# Editing a minibinder against an archaeal small heat shock protein domain

Target, an SHSP domain-containing protein from Candidatus Lokiarchaeota, or possibly one domain of it: MSTVEKEKEMVEKKEEVAESKKSEEEIKYRIRPTRYLNYDCIENKWEMEFHLPGVPKENVKFKILNDAYSLEAKRDQALYHSSEYLPFEIDTDSVKAEYNNGLLYVSGKIKDPMADAVEIKLN

Starting binder, 67 residues: MIIVKFEGKEVAIDEENVRNLFKIRFRDDDKVYYKFIFEDKDGNEFAVLYSEDEKGNLHKLERIPLN

Predicted starting complex, target first:
């Protein structure tokens, strides 16, 4: 067997391993993570916790809207997911998030419901 | 019995085998309320509602199944 043929076989073997690893990342499980929500409508503040065991930080996608959030977090063949409307509007500029050891902690302020209010002129 | 701490209050709640999913403080008609939402071992949700008196003490008002 020639040196060229030996190298070709090694390259083909590596490509098969790479393709196998790619297929192993396909989602087989959809899991709703443990979630806690605390909020204070007098002090206008909120906090949330999500337990995402084994999920690396770069795989955590957390998005917010005015009154909702969307969480997706991928580990191996598992997708943790959670999306909810909240009973309050979020002050989006106030949001802070920390992720340590599979615990996503998010907090912020509740938006003043009259912050964007417009007085209607009476005729 | 479960101890719940929220916004400077500590409440002993006569519940077993539950986890506290939500802690809520709000005002209605100039009175302050606390609502704690639990999930039992079977996945059933319920709330326990408290009012705050003038001395800052919490009094249980109601246990509400949420199904």

The site centers on a target strand running from Arg35 to Asp40 and continuing into a loop with Cys41, Ile42 and Glu43. The target's Arg32, Glu47, Glu49, Pro87 and Phe88 lie around it. The binder's third strand pairs with this stretch through backbone hydrogen bonds, while its first strand and an adjoining loop approach Asn38, Tyr39 and Asp40.

All structures here are models, so every outcome is a prediction about binding, with nothing measured. Each round edits the template, meaning the best design so far. Edits are always to the binder.

## Round 1: Asn20→Asp and Phe22→Leu

Both positions sit on the binder's third strand. Asn20 grazes the target's Tyr36, and Phe22 rests against Arg35 and Leu37.

The variant scores far below the template. Asp20 still only grazes Tyr36, while Leu22 keeps Leu37 and trades Arg35 for Tyr39. The new negative charge or the lost ring could be responsible, but the contacts do not settle which.

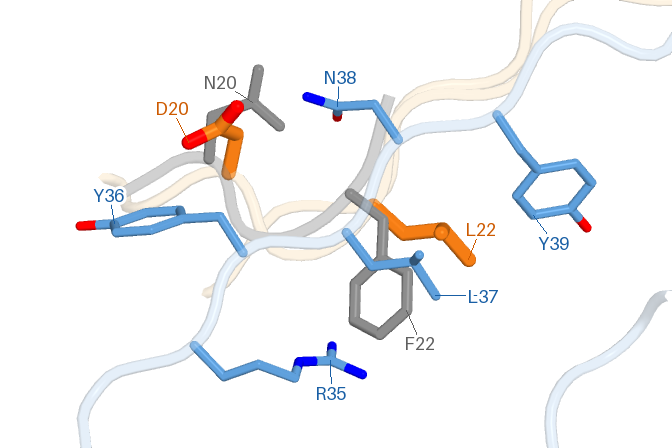
Phe22→Leu and Asn20→Asp beside target residues Arg35 to Tyr39, with old side chains gray, new ones orange and the target's residues blue. Each close-up shows one of several predicted models, with close polar atoms joined by dashes; a bond that most other predictions lack is treated as absent in the text.

## Round 2: Glu7→Lys and Lys23→Thr

The binder's loop residue Glu7 forms a salt bridge with the target's Lys45 but lies close to the like-charged Asp40. Lys23, on the third strand, contacts Asn38 and pairs its backbone with Leu37 and Tyr39.

This pair scores above the template, and both edits are carried forward. Lys7 forms salt bridges with Asp40 and Glu43, plus a backbone hydrogen bond to Glu47. Thr23 preserves the strand pairing, and the binder's Lys5 gains contacts with Tyr36, Asn38 and Glu49, although Leu21 loses its pairing with Leu37. Turning repulsion into attraction plausibly helps, but threonine, which favors strands, may contribute too.

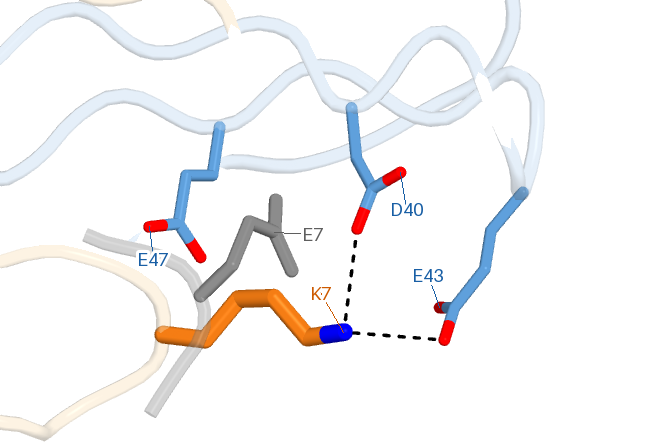
Glu7→Lys near the target's Asp40, Glu43 and Glu47, with the old binder laid onto the new pose.

## Round 3: Val4→Ala and Arg25→Leu

Val4, on the binder's first strand, brushes the target's Tyr36. Arg25, on the third, pairs its backbone with Tyr39 and Cys41, lies against Asp40 and Ile42, and forms a salt bridge with Asp40.

The result is far below the template. Ala4 still brushes Tyr36, and Leu25 keeps the pairing and packing but cannot form the salt bridge. The binder's Lys7 also loses Glu43, and Phe6 loses Tyr39 and Asp40. Removing a positive charge beside an acidic patch is a likely cost, though trimming Val4 could also matter.

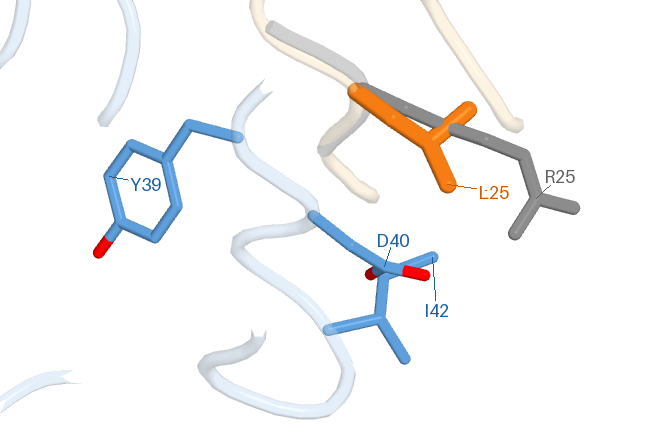
Arg25→Leu near the target's Tyr39, Asp40 and Ile42, with the old binder laid onto the new pose.

## Round 4: Lys7→Asp and Arg25→Leu

In the template, the binder's Lys7 and Arg25 both form salt bridges with the target's Asp40, and Lys7 also reaches Glu43.

Together the edits score far below the template. Those salt bridges vanish, and Asp7 sits near the like-charged Glu47. Leu25 again retains the backbone pairing, which suggests that pairing cannot make up for mismatched charge.

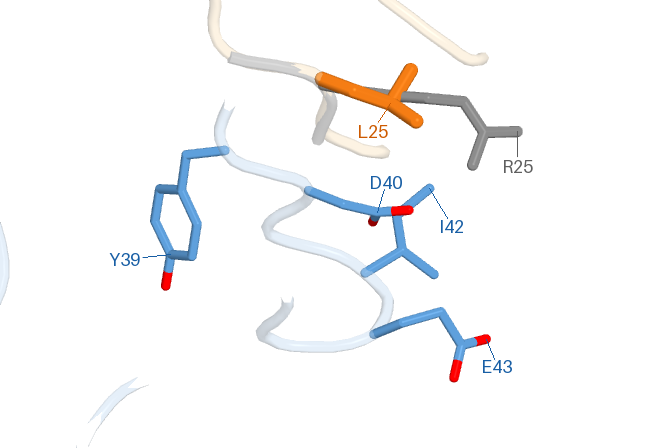
Arg25→Leu beside the target's Tyr39, Asp40, Ile42 and Glu43.

## Round 5: Lys5→Gln and Phe6→Tyr

On the binder's first strand, Lys5 lies along the target's Tyr36, forms a salt bridge with Glu49 and makes a backbone hydrogen bond to Asn38. Phe6 covers Asn38, Tyr39 and Asp40.

The design falls far below the template. Gln5 merely skims Asn38, and Tyr6 holds only Asn38. Glutamine has no charge to offer Glu49, and the added hydroxyl may fit poorly, so either edit could loosen this strand.

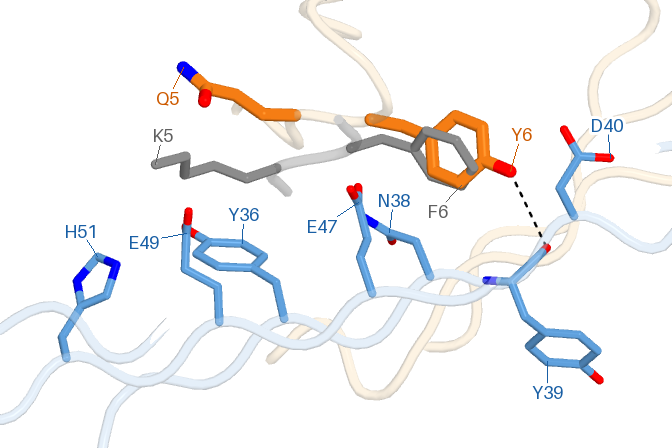
Phe6→Tyr and Lys5→Gln among target residues including Tyr36, Asn38, Tyr39, Asp40 and Glu49.

## Round 6: Lys5→Arg and Phe22→Leu

The binder's Lys5 engages the target's Tyr36, Asn38 and Glu49. In the current template, Phe22 nestles among Leu37, Asn38, Tyr39, Pro87 and Phe88.

This variant scores about level with the template, which stays in place. Arg5 reproduces lysine's contacts, salt bridge included, and Leu22 keeps Leu37 and Pro87. A long cation and a smaller hydrophobe seem tolerable together. That casts suspicion on Asp20 in round 1, although the template was different then.

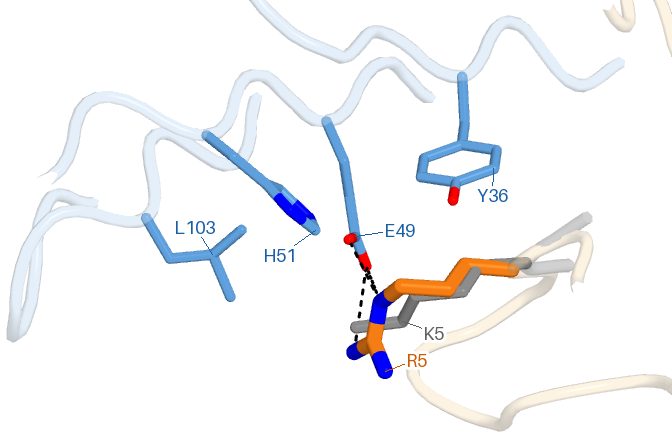
Lys5→Arg near the target's Tyr36, Glu49, His51 and Leu103.

## Round 7: Arg25→Phe and Arg27→Leu

Both arginines of the binder's third strand lean on the target's Ile42, and Arg25 also forms its salt bridge with Asp40.

The pair scores far below the template. The model cannot place this binder reliably, so there are no new contacts to interpret. Hydrophobic side chains might seem suited to Ile42, but its neighbors Asp40 and Glu43 are acidic, and removing positive charge may outweigh any packing benefit.

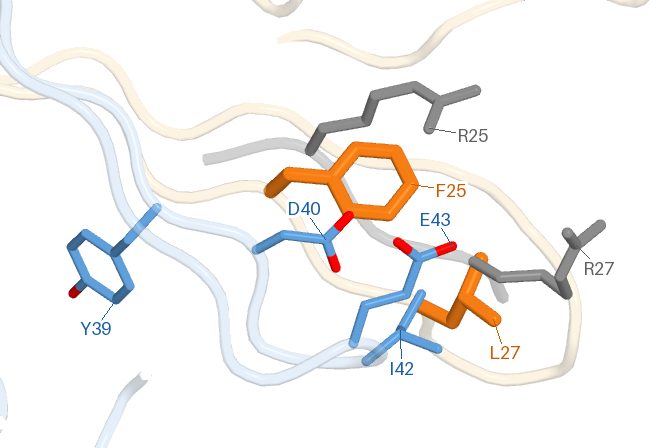
Arg25→Phe and Arg27→Leu with the target's Tyr39, Asp40, Ile42 and Glu43.

## Round 8: Lys5→Met and Phe6→Gln

The binder's Lys5 spans the target's Tyr36, Asn38 and Glu49, while the ring of Phe6 lies over Asn38, Tyr39 and Asp40.

These edits put the design far below the template. Met5 keeps Tyr36 and the backbone bond to Asn38 but loses Glu49. Gln6 hydrogen-bonds to Asn38 and gives up the ring's packing. One polar bond is probably poor compensation for both a salt bridge and an aromatic surface.

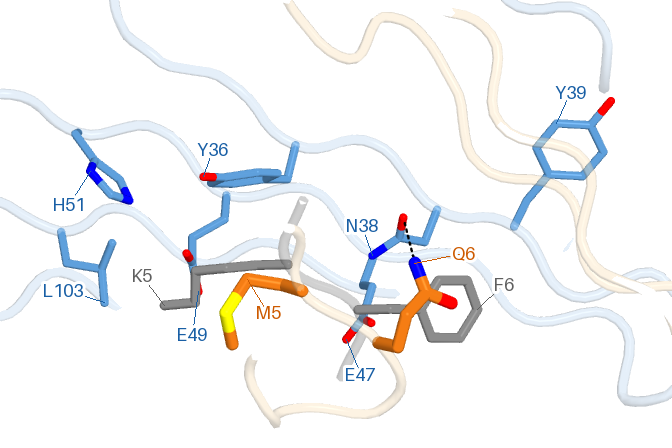
Lys5→Met and Phe6→Gln among target residues including Tyr36, Asn38, Tyr39 and Glu49.

## Round 9: Phe22→Tyr and Phe26→Tyr

Each edit adds a hydroxyl to a ring on the binder's third strand. Phe22 touches the target's Leu37, Asn38, Tyr39, Pro87 and Phe88, and Phe26 touches Cys41.

The variant scores above the template and replaces it, carrying both tyrosines forward. Tyr22 rests on Leu37, Tyr39 and Pro87, while Tyr26 only grazes Cys41 and Ile42. The binder's Ile24 moves from Tyr39 and Cys41 to Phe88. Neither hydroxyl shows a hydrogen bond to the target, so the contacts leave the gain largely unexplained.

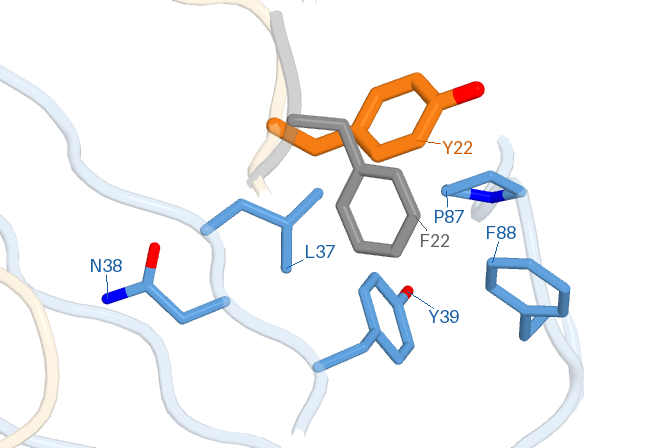
Phe22→Tyr among the target's Leu37, Asn38, Tyr39, Pro87 and Phe88.

## Round 10: Lys5→His and Phe6→Tyr

In the new template, the binder's Lys5 still lies along the target's Tyr36 and bridges to Glu49, and Phe6 still covers Asn38 through Asp40.

The outcome is a design far below the template. His5 keeps much of the packing, but as a mostly neutral residue it offers Glu49 a hydrogen bond in place of a salt bridge. Tyr6 again touches only Asn38. As in round 5, charge and ring change together, so their costs cannot be separated.

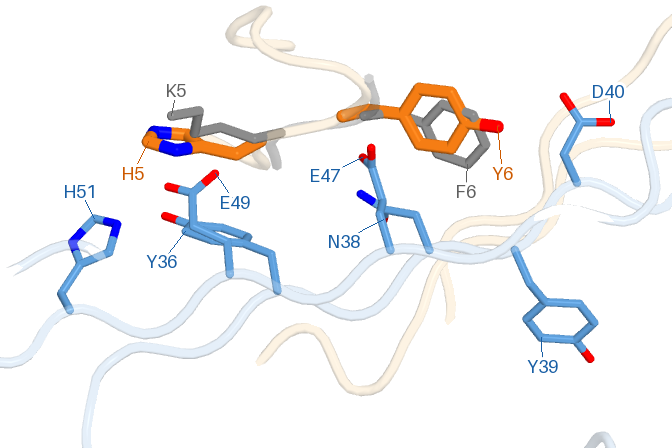
Lys5→His and Phe6→Tyr near target residues including Tyr36, Asn38, Tyr39, Asp40 and Glu49.

## Round 11: Ile3→Ala and Arg19→Tyr

Ile3, on the binder's first strand, brushes the target's Tyr36. Arg19, on the third, sits near the like-charged Arg32 and Arg35.

The design scores roughly even with the template, and neither edit is kept. Ala3 still brushes Tyr36, Tyr19 lies against Arg35, and the binder's Asn20 gains a backbone hydrogen bond to Arg35. The repulsion may be weak at this edge of the site, or shortening Ile3 may cancel the benefit of removing it.

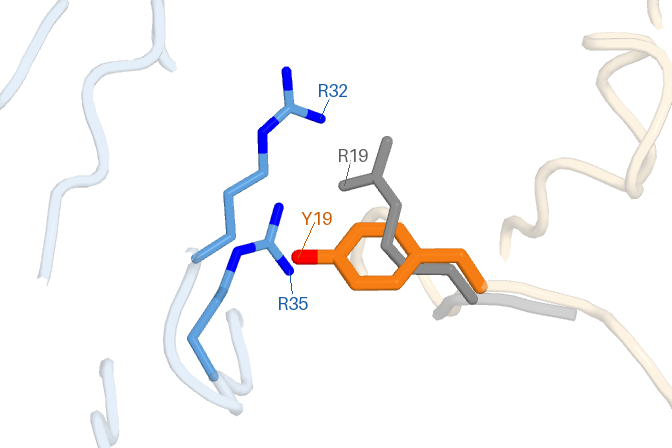
Arg19→Tyr beside the target's Arg32 and Arg35.

## Round 12: Tyr22→Ser and Ile24→Thr

These binder residues share a face of the third strand, with Tyr22 on the target's Leu37, Tyr39 and Pro87, and Ile24 on Phe88.

The variant lands far below the template. Ser22 hydrogen-bonds to the backbone of Leu37, and Thr24 contacts Tyr39. New polar contacts appear along the strand, but the binder's Lys5 loses its packing against Tyr36 and Glu49. Small polar side chains probably leave the target's hydrophobic patch poorly covered.

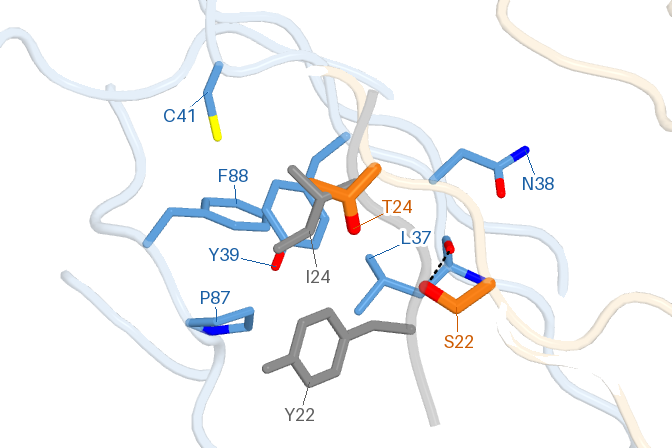
Tyr22→Ser and Ile24→Thr near target residues including Leu37, Tyr39, Pro87 and Phe88.

## Round 13: Tyr22→Leu and Thr23→Trp

The binder's Tyr22 covers the target's Leu37, Tyr39 and Pro87, while Thr23 pairs its backbone with Leu37 and Tyr39.

This combination scores far below the template. Leu22 reaches only Leu37, and Trp23 keeps the pairing while pressing against Asn38. The binder's Lys5 and Phe6 both lose contacts with that same Asn38. Since leucine was tolerated in round 6, crowding by tryptophan is a reasonable suspect, though losing the tyrosine may add to the cost.

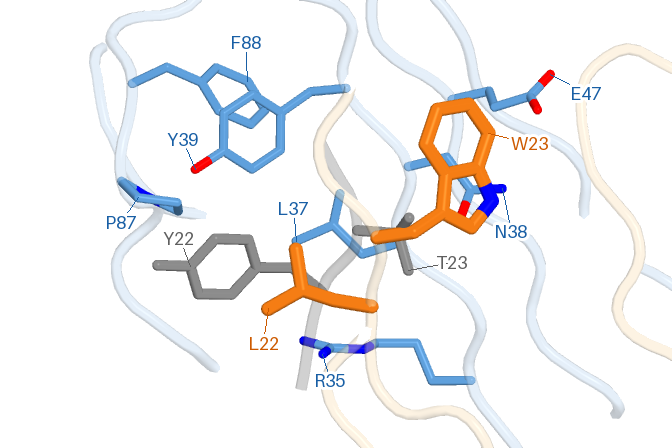
Thr23→Trp and Tyr22→Leu near target residues including Leu37, Asn38, Tyr39 and Pro87.

## Round 14: Ile24→Tyr and Tyr26→Met

On the binder's third strand, Ile24 meets the target's Phe88, and Tyr26 lightly touches Cys41 and Ile42.

The pair comes in far below the template. The binder adopts a different pose, with Tyr24 against Arg35, Leu37 and Glu84, hydrogen-bonded to the last, and Met26 on Tyr39. A large ring at position 24 may not fit the original arrangement, but the shift cannot be assigned to one edit.

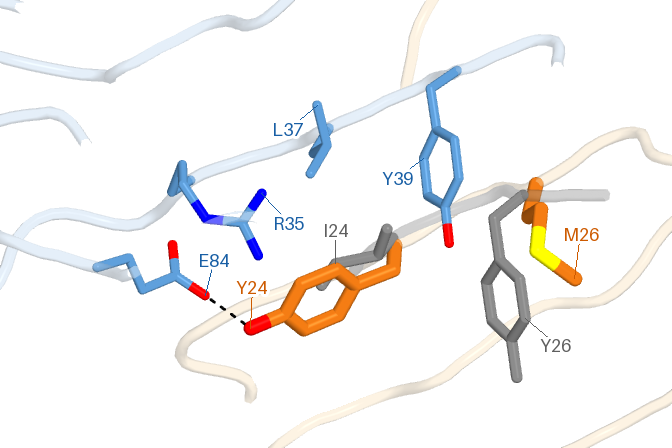
Ile24→Tyr and Tyr26→Met near the target's Arg35, Leu37, Tyr39 and Glu84, with the old binder laid onto the new pose.

## Round 15: Lys5→Arg and Leu21→Phe

The binder's Lys5 contacts the target's Tyr36, Asn38 and Glu49. Leu21, on the third strand, makes a backbone hydrogen bond to Arg35.

The edited binder scores far below the template. Arg5 keeps the salt bridge, though it packs less against Glu49, and Phe21 keeps the backbone bond. Such small changes do not explain the drop. Arginine was tolerated in round 6, which points tentatively to Phe21.

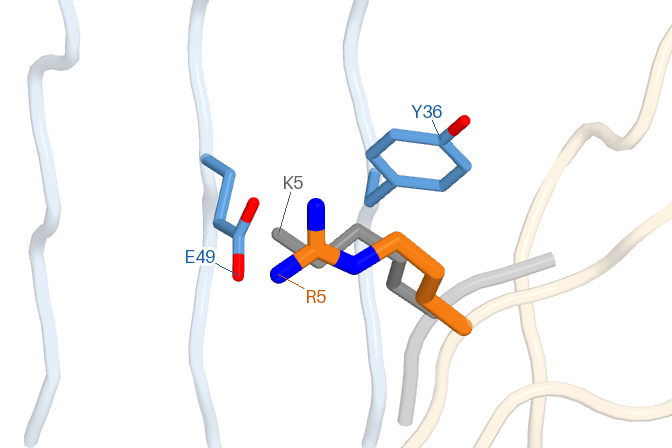
Lys5→Arg beside the target's Tyr36 and Glu49.

## Round 16: Val4→Ala and Leu21→Gln

The binder's Val4 only skims the target's Tyr36, and Leu21 has its backbone bond to Arg35.

This design scores far below the template. Gln21 keeps the bond, while Ala4 has no lasting contact with the target. The binder's Lys5 loses its bond to Asn38 and its packing on Glu49, and Lys7 loses its bond to Glu47. Val4 and Leu21 may help by holding the binder's strands in position.

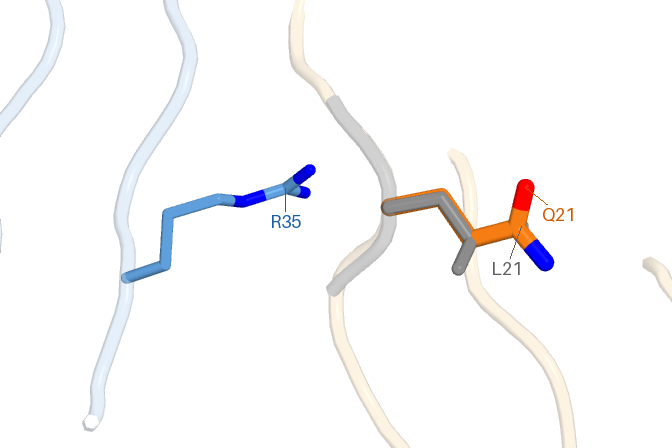
Leu21→Gln beside the target's Arg35.

## The resulting design

The best design overall comes from round 9: MIIVKFKGKEVAIDEENVRNLYTIRYRDDDKVYYKFIFEDKDGNEFAVLYSEDEKGNLHKLERIPLN

It carries Glu7→Lys, Phe22→Tyr, Lys23→Thr and Phe26→Tyr. It scores far above the starting binder, and its interface is predicted with confidence.

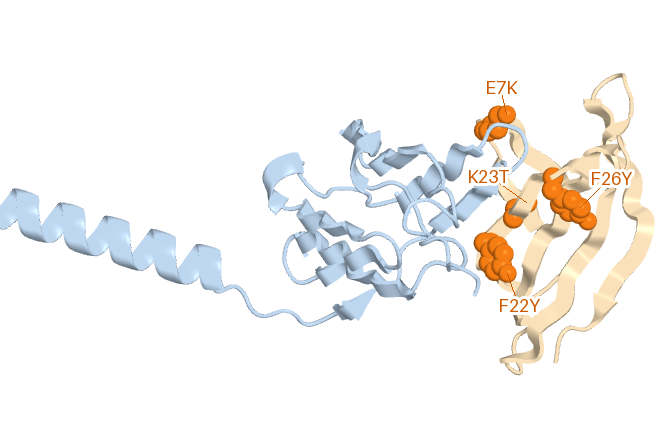
The whole final complex, with the target pale blue, the binder pale orange and side chains that differ from the start as orange spheres.

## What this target wants from a binder

The predictions favor a binder strand that pairs with the target's Leu37, Tyr39 and Cys41 through positions 23 and 25, with positive charge facing the acidic residues nearby. Binder Lys7 and Arg25 meet Asp40, Lys7 also reaches Glu43, and a long cation at position 5 meets Glu49.

They also favor hydrophobic cover: Phe6 over the target's Asn38 to Asp40, a sizeable side chain at 22 over Leu37 and Pro87, and Ile24 against Phe88. The best design has tyrosines at 22 and 26, a compact threonine at 23, and Arg27 and Val32 against the target's Ile42.

Because edits came in pairs, the warnings about single positions are inferences. The predictions argue against an acid at binder position 7, lost charge at 5 or 25, replacement of Phe6, small polar residues at 22 and 24, and large rings at 23 or 24. They also favor leaving Val4 and Leu21 alone, even though those side chains have little contact with the target.